The target is a BON domain-containing protein from Betaproteobacteria.

Target sequence: MKKTSLILLCSVFLFTACSTTPGQEAKAPSDPKLTGVALAAAVKGSLDNDLALQKFNLKVKAKDADVTIEGAVDEGEQIALAGMIAEKVKGVRYVDNKIDAKN

Starting minibinder sequence: LNKEVKEFISLIQLFLKKNRDREKRRLIYMRFMEYMEARKEGKSDEEIREIIAASKEEIRYQMNN

Folding the sequences together gives this model.
């Protein structure tokens, strides 16, 4: 059983090795803090991924780490939901929620 | 129930507009999430009212402290 297979590969340690763990997977190239247009795009993506909110095509603007959301939704709880989603996005410091509800 | 929901959402939005404290805002959003989960689970109107009432009390506490 000297086959490497055992080793290993074992399996566990090594590989993780990670090596494969090419280490720097963390890597994402350490993103600089998102601001402005990039942050707005990240927030917009999160809103558009929400099944309840995607149909509203909410608009997002950002200046530095402060985000503004605009648009119209059907009910007030959708306003709060959009604000919560936006505030969870990395890099957002404050959300100015300017969404209006029809009902 | 709809009226109470409207009042709850208005109070949340008022709080969030006036408070920039990240920790307080996070606590308020946790209460909103609890409300949303209860609605999604189909809890009764009475249970939803209790959740709303408790959350409104906490929001008022946080506004004063």
């Amino acid at each position: 059983m000297k086959k490497t297979s055992l080793i290993l590969l074992c399996s566990v340690f090594l590989f993780t090795a990670c090596s494969t763990t090419p280490g720097q997977e963390a890597k994402a190239p350490s993103d600089p803090k998102l601001t402005g247009v990039a942050l707005a795009a990240a927030v917009k993506g999160s809103l558009d991924n929400d099944l309840a909110l995607q149909k509203f095509n909410l608009k997002v603007k950002a200046k530095d780490a402060d985000v503004t959301i605009e648009g119209a939704v059907d009910e007030g709880e959708q306003i709060a939901l959009a604000g919560m989603i936006a505030e969870k996005v990395k890099g957002v410091r404050y959300v100015d929620n300017k969404i209006d509800a029809k009902n | 129930l709809n009226k109470e929901v409207k009042e709850f959402i208005s109070l949340i939005q008022l709080f969030l507009k006036k408070n920039r404290d990240r920790e307080k805002r996070r606590l308020i959003y946790m209460r909103f999430m609890e409300y949303m989960e209860a609605r999604k689970e189909g809890k009764s109107d009475e249970e939803i009212r209790e959740i709303i009432a408790a959350s409104k009390e906490e929001i008022r506490y946080q506004m004063n402290n």

All structures and binding outcomes here are computed predictions, and none has been measured.

The N19T mutant is predicted to bind the target more avidly than the starting design. Binder position 19 lies in the loop after helix 1, where both asparagine and threonine only graze the target's Tyr94, so the contacts do not explain the gain. This mutant becomes the incumbent, the design on which further edits are made.

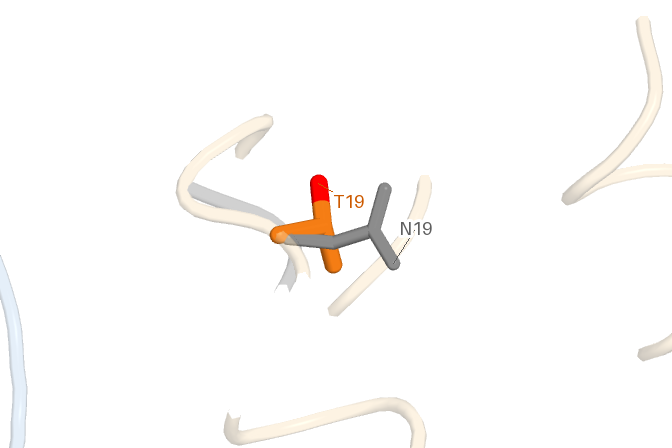
Close-up of N19T, with the old side chain gray and the new one orange; target residues, blue when shown, are too distant to be drawn. Dashes in these pictures mark polar contacts in a single prediction; a bond that most other predictions lack is treated as absent in the text.

In the I12L mutant, the modelled interaction with the target is preserved at about the same strength. Ile12, in binder helix 1, has no steady target contact, and leucine merely brushes the target's Ala80. The incumbent stays as it is.

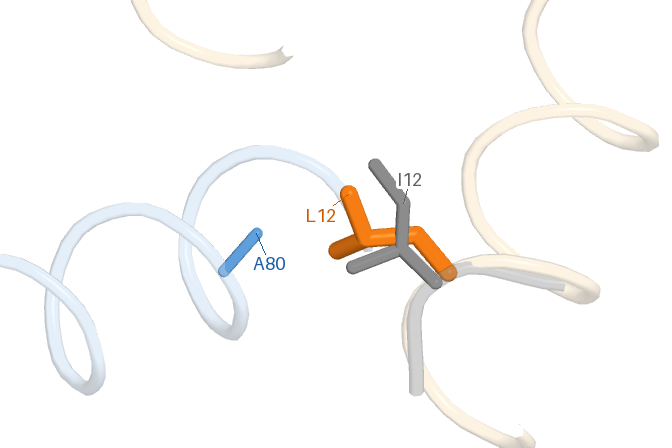
I12L beside the target's Ala80.

With I12L+Q13L+R22K, the binder's predicted hold on the target tightens. In helix 1, Leu12 again brushes the target's Ala80. Gln13 only skims the target's Ile79, Ala80 and Asn97, whereas Leu13 packs against Ile79 and Ala80. In helix 2, Arg22 hydrogen-bonds to the target backbone at Val92 and Arg93; Lys22 keeps the Val92 bond and adds a salt bridge to the target's Glu87. Matching leucine to a nonpolar patch plausibly helps, though its effect cannot be separated from the others. All three edits carry forward.

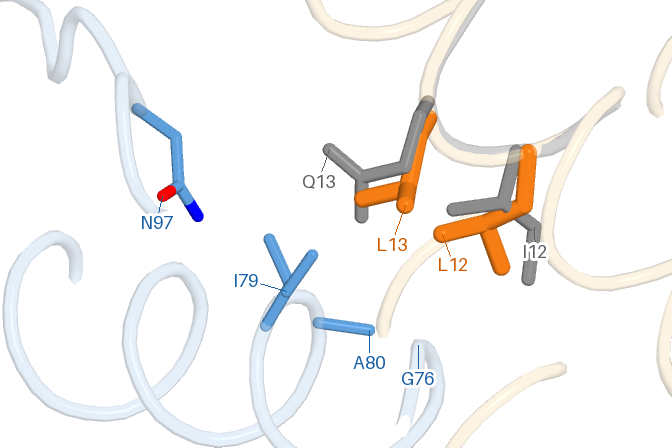
Q13L and I12L with the target's Gly76, Ile79, Ala80 and Asn97.

Following Y35W+M36L+A53E, the complex is computed to be more stable. In binder helix 2, Trp35 still rests against the target's Glu77 but lacks the hydrogen bond that Tyr35 makes to it. Leu36 lightly touches the target's Glu77, Leu81 and Met84, where Met36 has no lasting contact. Position 53, in helix 3, stays out of the interface, while the binder's Leu13 gains packing against the target's Gly76. A closer overall fit may be the reason, but no single edit can be credited. This mutant becomes the incumbent.

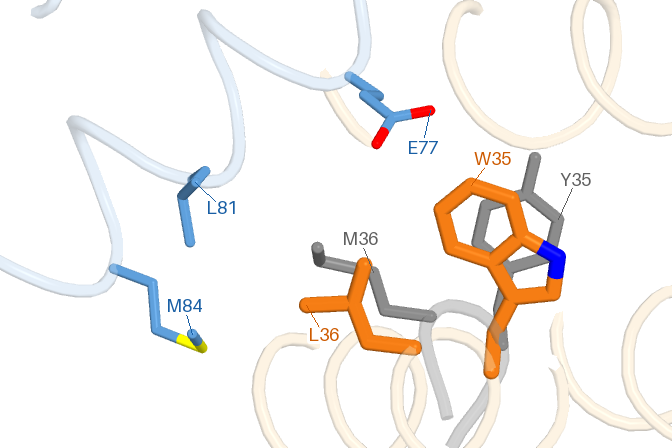
Y35W and M36L with the target's Glu77, Leu81 and Met84.

The R25A+Y29Q+R39H mutant is expected to bind far less avidly than the incumbent. All three edits sit in binder helix 2. In the incumbent, Arg25 forms a salt bridge with the target's Glu87, lies against Tyr94 and hydrogen-bonds to the backbone of Val95. The binder's Tyr29 covers the target's Gly83, Met84 and Glu87, and its Arg39 pairs with the target's Glu77. The mutant cannot be placed reliably, so losing both charge pairs and an aromatic surface is only a likely explanation.

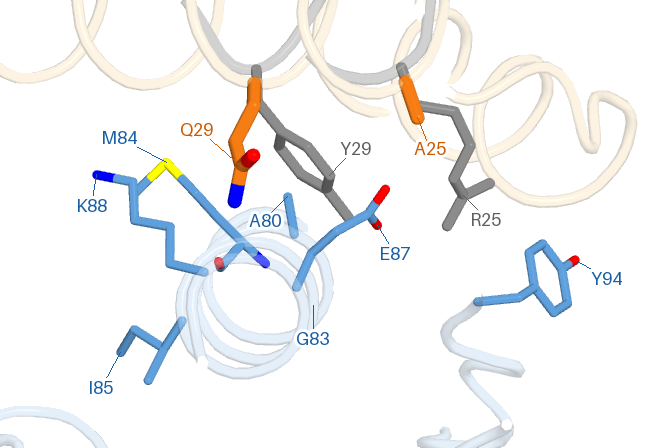
Y29Q and R25A overlaid on the incumbent's pose, with target residues including Gly83, Met84, Glu87 and Tyr94.

In the R20I+K22H+F32M mutant, the predicted interaction is greatly weakened. The incumbent's loop residue Arg20 leans on the target's Tyr94, and its Lys22 now holds only the backbone of the target's Val92. Its Phe32, in helix 2, sits on a hydrophobic patch formed by the target's Ala80, Leu81 and Met84. A flexible methionine may fill that patch less well than a ring, but there is no trustworthy bound structure to show which edit matters.

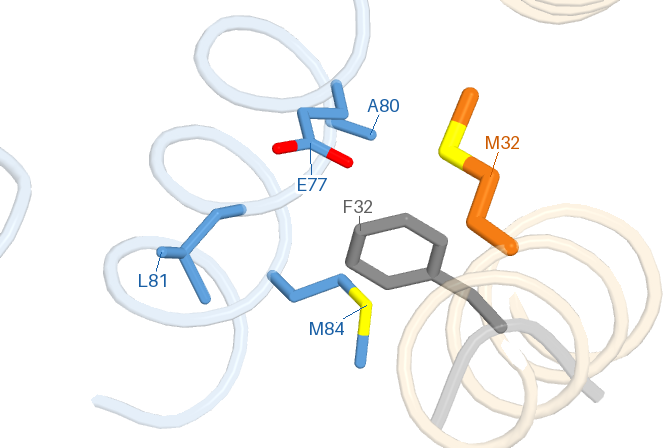
F32M with the target's Glu77, Ala80, Leu81 and Met84.

With L13D+R25Y+F32R, the binder's modelled hold loosens sharply, and its position on the target becomes uncertain. Charges replace Leu13, which covers the target's Gly76, Ile79 and Ala80, and Phe32, which covers the neighbouring hydrophobic patch. Burying them would probably be costly, and tyrosine at binder position 25 cannot keep the salt bridge to the target's Glu87.

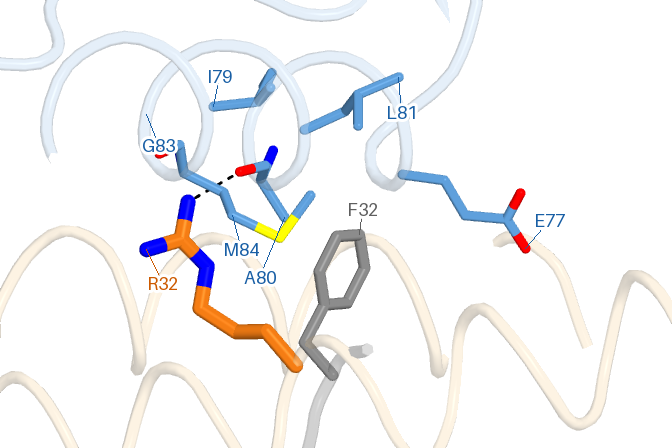
F32R among target residues including Ala80, Leu81 and Met84.

Following K22L, the complex is predicted to be less stable. The binder's Lys22 donates a hydrogen bond to the backbone of the target's Val92, whereas Leu22 only grazes the target's Arg93. Leucine has no side-chain donor, so this single edit suggests that the polar link to the target loop is worth keeping.

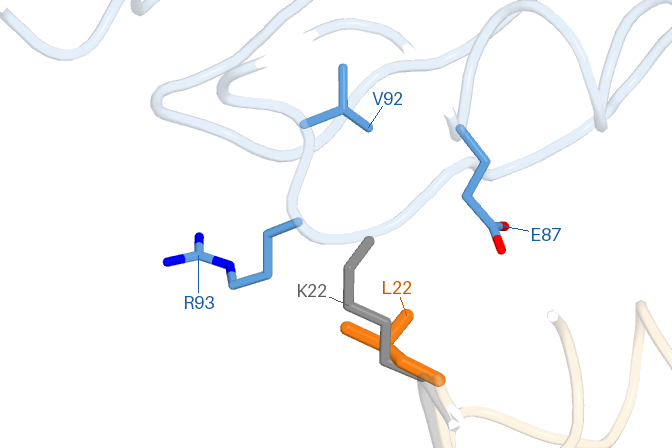
K22L with the target's Glu87, Val92 and Arg93.

The R20Y+K22N+R25E mutant is predicted to bind much less avidly than the incumbent. It loses the basic side chains that engage the target's Glu87, Val92, Tyr94 and Val95, and no dependable binding arrangement emerges. Repulsion between the binder's new Glu25 and the target's Glu87 is a reasonable suspect, though the other edits may contribute.

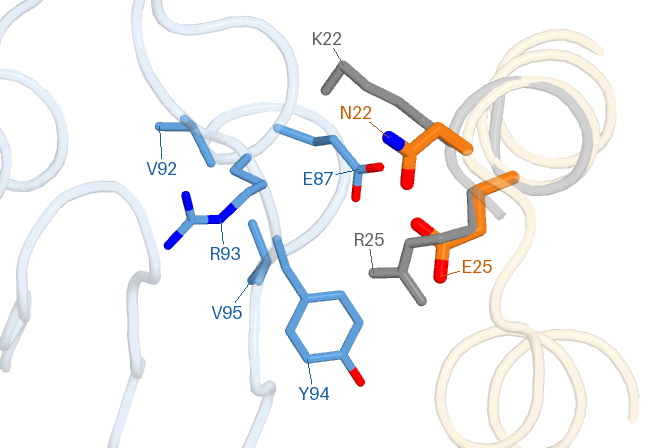
R25E and K22N overlaid on the incumbent's pose, with the target's Glu87 and Val92 through Val95.

In the I9H+Y29L+L36F mutant, the computed interaction is much weaker, and the new contacts cannot be assigned. Ile9, in binder helix 1, packs against the target's Gly76 and Glu77, and histidine is more polar and differently shaped. In helix 2, Leu29 lacks the broad ring that covers the target's Gly83 and Met84, while Phe36 adds bulk where leucine makes only light contact. Any of these could spoil the fit.

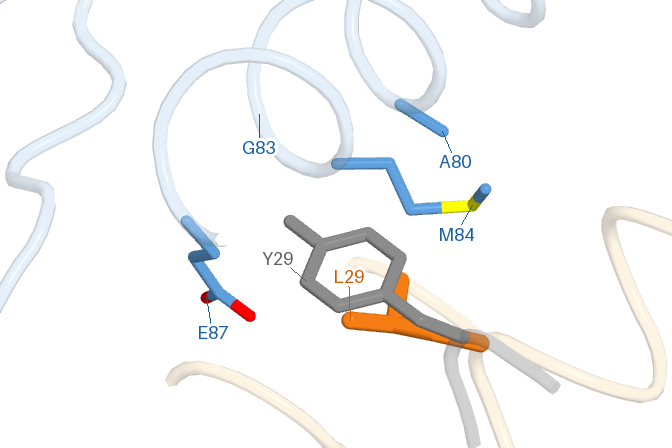
Y29L with the target's Ala80, Gly83, Met84 and Glu87.

With L12I+R20K+R39P, the binder's predicted hold loosens greatly. Like the residues they replace, Ile12 brushes the target's Ala80 and Lys20 rests on the target's Tyr94. The visible difference is at binder position 39, where proline makes no steady contact and the salt bridge to the target's Glu77 disappears. Proline also tends to disrupt helices, which makes R39P the likeliest cause, although it is not tested alone.

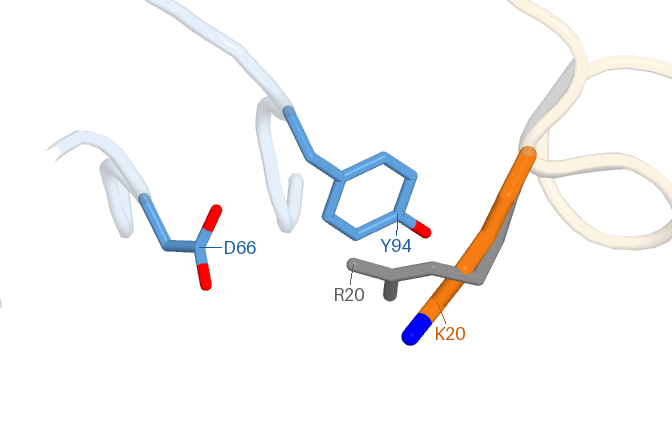
R20K with the target's Asp66 and Tyr94.

Following L13E+Y29I+L36F, the modelled complex is far less stable and has no well-defined geometry. The binder's Glu13 would bring a charge to the target's nonpolar Ile79 and Ala80, where leucine fits. Binder position 29 again loses the ring that lies over the target's Met84, and position 36 again grows, so the blame cannot be divided.

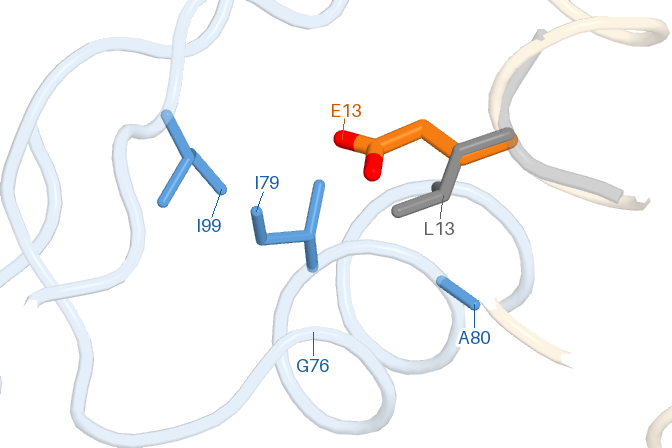
L13E overlaid on the incumbent's pose, with the target's Gly76, Ile79, Ala80 and Ile99.

The L12I+K17I+F32L mutant is expected to bind far less avidly than the incumbent. Binder position 12 still skims the target's Ala80, while Ile17, also in helix 1, loses lysine's faint contact with the target's Tyr94. The binder's Leu32 reaches the target's Ala80 and Met84 but, unlike phenylalanine, misses Leu81. A new hydrogen bond from the binder's Tyr29 to the target's Glu87 does not rescue the mutant. Incomplete cover of the hydrophobic patch is a plausible cause, though not an isolated one.

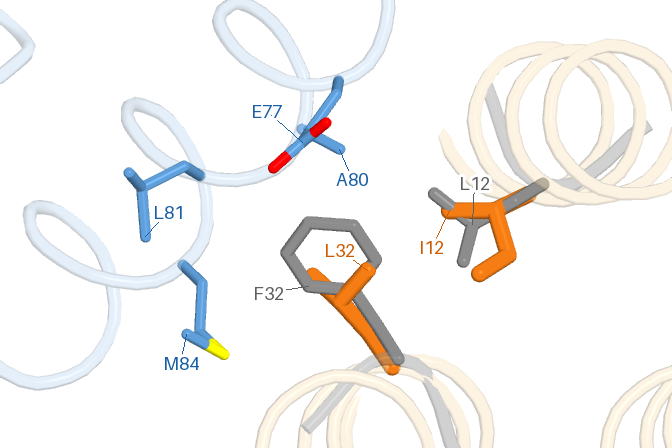
F32L and L12I with the target's Glu77, Ala80, Leu81 and Met84.

In the R25M mutant, the predicted interaction is severely weakened. Methionine keeps only a glancing contact with the target's Glu87. Arginine's salt bridge to that residue is gone, along with its packing against the target's Tyr94 and its hydrogen bond to the Val95 backbone. Here a single edit accounts for a large loss, suggesting that a long side chain is not enough without the charged, hydrogen-bonding tip.

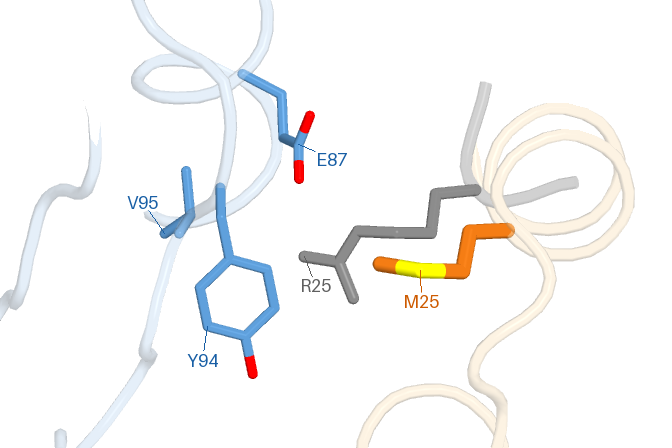
R25M with the target's Glu87, Tyr94 and Val95.

With I9F+L13M+F32Y, the binder's computed hold becomes much looser. In the incumbent, these positions pack along the target helix from Gly76 to Met84; the mutant has no reliable placement. The edits put a bulky ring at position 9, a more flexible chain at 13 and a hydroxyl at 32. They remain largely hydrophobic, which hints that this surface is selective about shape as well.

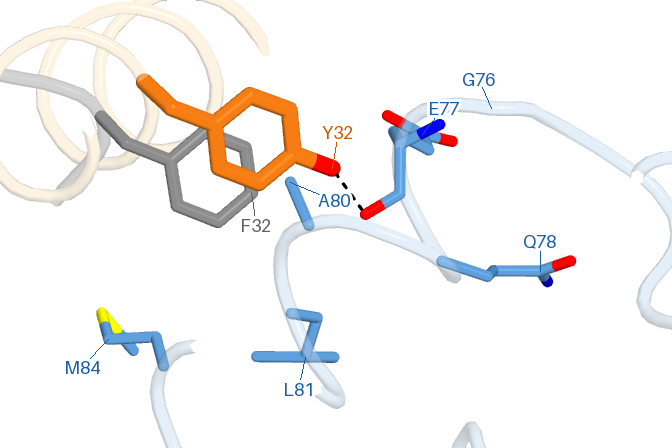
F32Y among target residues including Glu77, Ala80, Leu81 and Met84.

Following R20Y+Y29D+F32L, the complex is predicted to be far less stable, with a structure too uncertain to yield contacts. The binder loses the arginine that rests on the target's Tyr94 and both rings that meet the target's Met84. Its Asp29 would also lie near the target's Glu87, so lost packing and charge repulsion may both play a part.

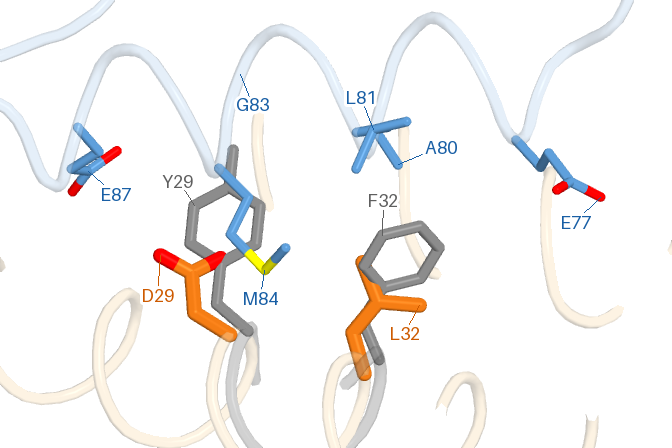
F32L and Y29D overlaid on the incumbent's pose, with target residues including Ala80, Leu81, Met84 and Glu87.

The K17R mutant is expected to bind about as well as the incumbent. The binder's Lys17 just reaches the target's Tyr94, and arginine adds equally faint contacts with the target's Asn97 and Ile99. Such peripheral touches appear to add little, and the edit is not kept.

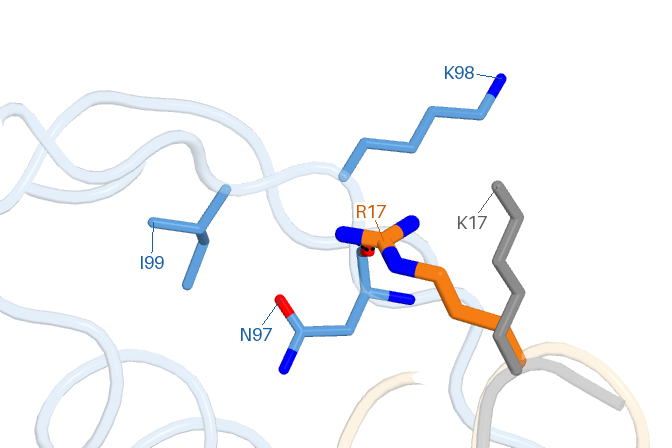
K17R with the target's Asn97, Lys98 and Ile99.

In the R25E+F32V+R39Y mutant, the modelled interaction is greatly weakened, and no convincing bound arrangement appears. The binder gives up its salt bridges to the target's Glu87 and Glu77, and would face Glu87 with a like charge. Its Val32 is probably also too short to span the target's Ala80, Leu81 and Met84, though the separate effects are unknown. The incumbent stands.

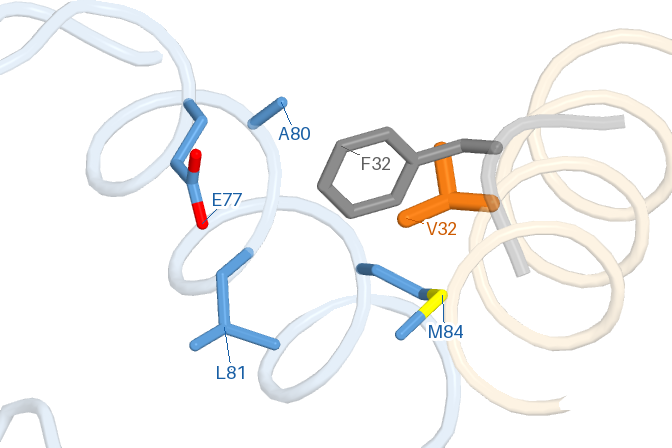
F32V overlaid on the incumbent's pose, with the target's Glu77, Ala80, Leu81 and Met84.

The best design overall carries I12L+Q13L+N19T+R22K+Y35W+M36L+A53E. It is predicted to bind far better than the starting design, and its interface is modelled with confidence.

Final sequence: LNKEVKEFISLLLLFLKKTRDKEKRRLIYMRFMEWLEARKEGKSDEEIREIIEASKEEIRYQMNN

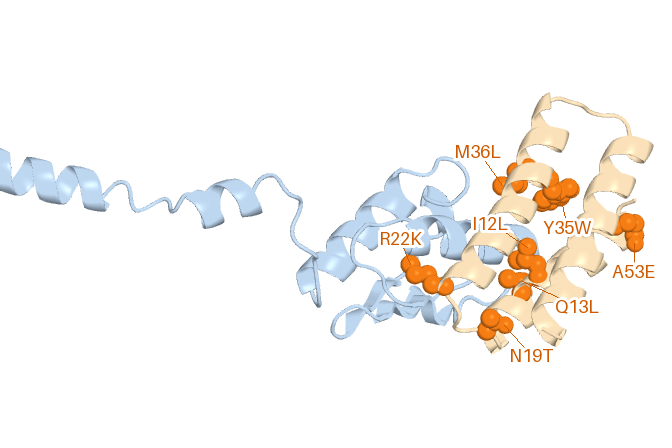
The whole final complex, with the target pale blue, the binder pale orange and the side chains that differ from the start as orange spheres.

The predictions favor a binder that covers the nonpolar face of the target helix between Gly76 and Met84 and meets its glutamates with positive charge. From binder helix 1, aliphatic Ile9 packs against the target's Gly76 and Glu77, and Leu13 against the target's Gly76, Ile79 and Ala80. From helix 2, the rings of Tyr29 and Phe32 join Met33 around the target's Met84, with Phe32 also covering the target's Ala80 and Leu81, while Trp35 rests on the target's Glu77. These preferences come from contacts and combined edits, so the weight of each is uncertain.

The clearest single preference is for arginine at binder position 25, which ties together the target's Glu87, Tyr94 and Val95 backbone. A hydrogen-bond donor such as lysine at position 22, reaching the target's Val92 backbone, also has direct support. Less directly, the predictions favor the binder's Arg39 opposite the target's Glu77 and a long side chain such as Arg20 against the target's Tyr94. They argue against nonpolar replacements at binder positions 22 and 25 and, from combined edits, against charges at 13 or 32, acidic residues at 25 or 29, smaller side chains in place of the rings at 29 and 32, and proline at 39.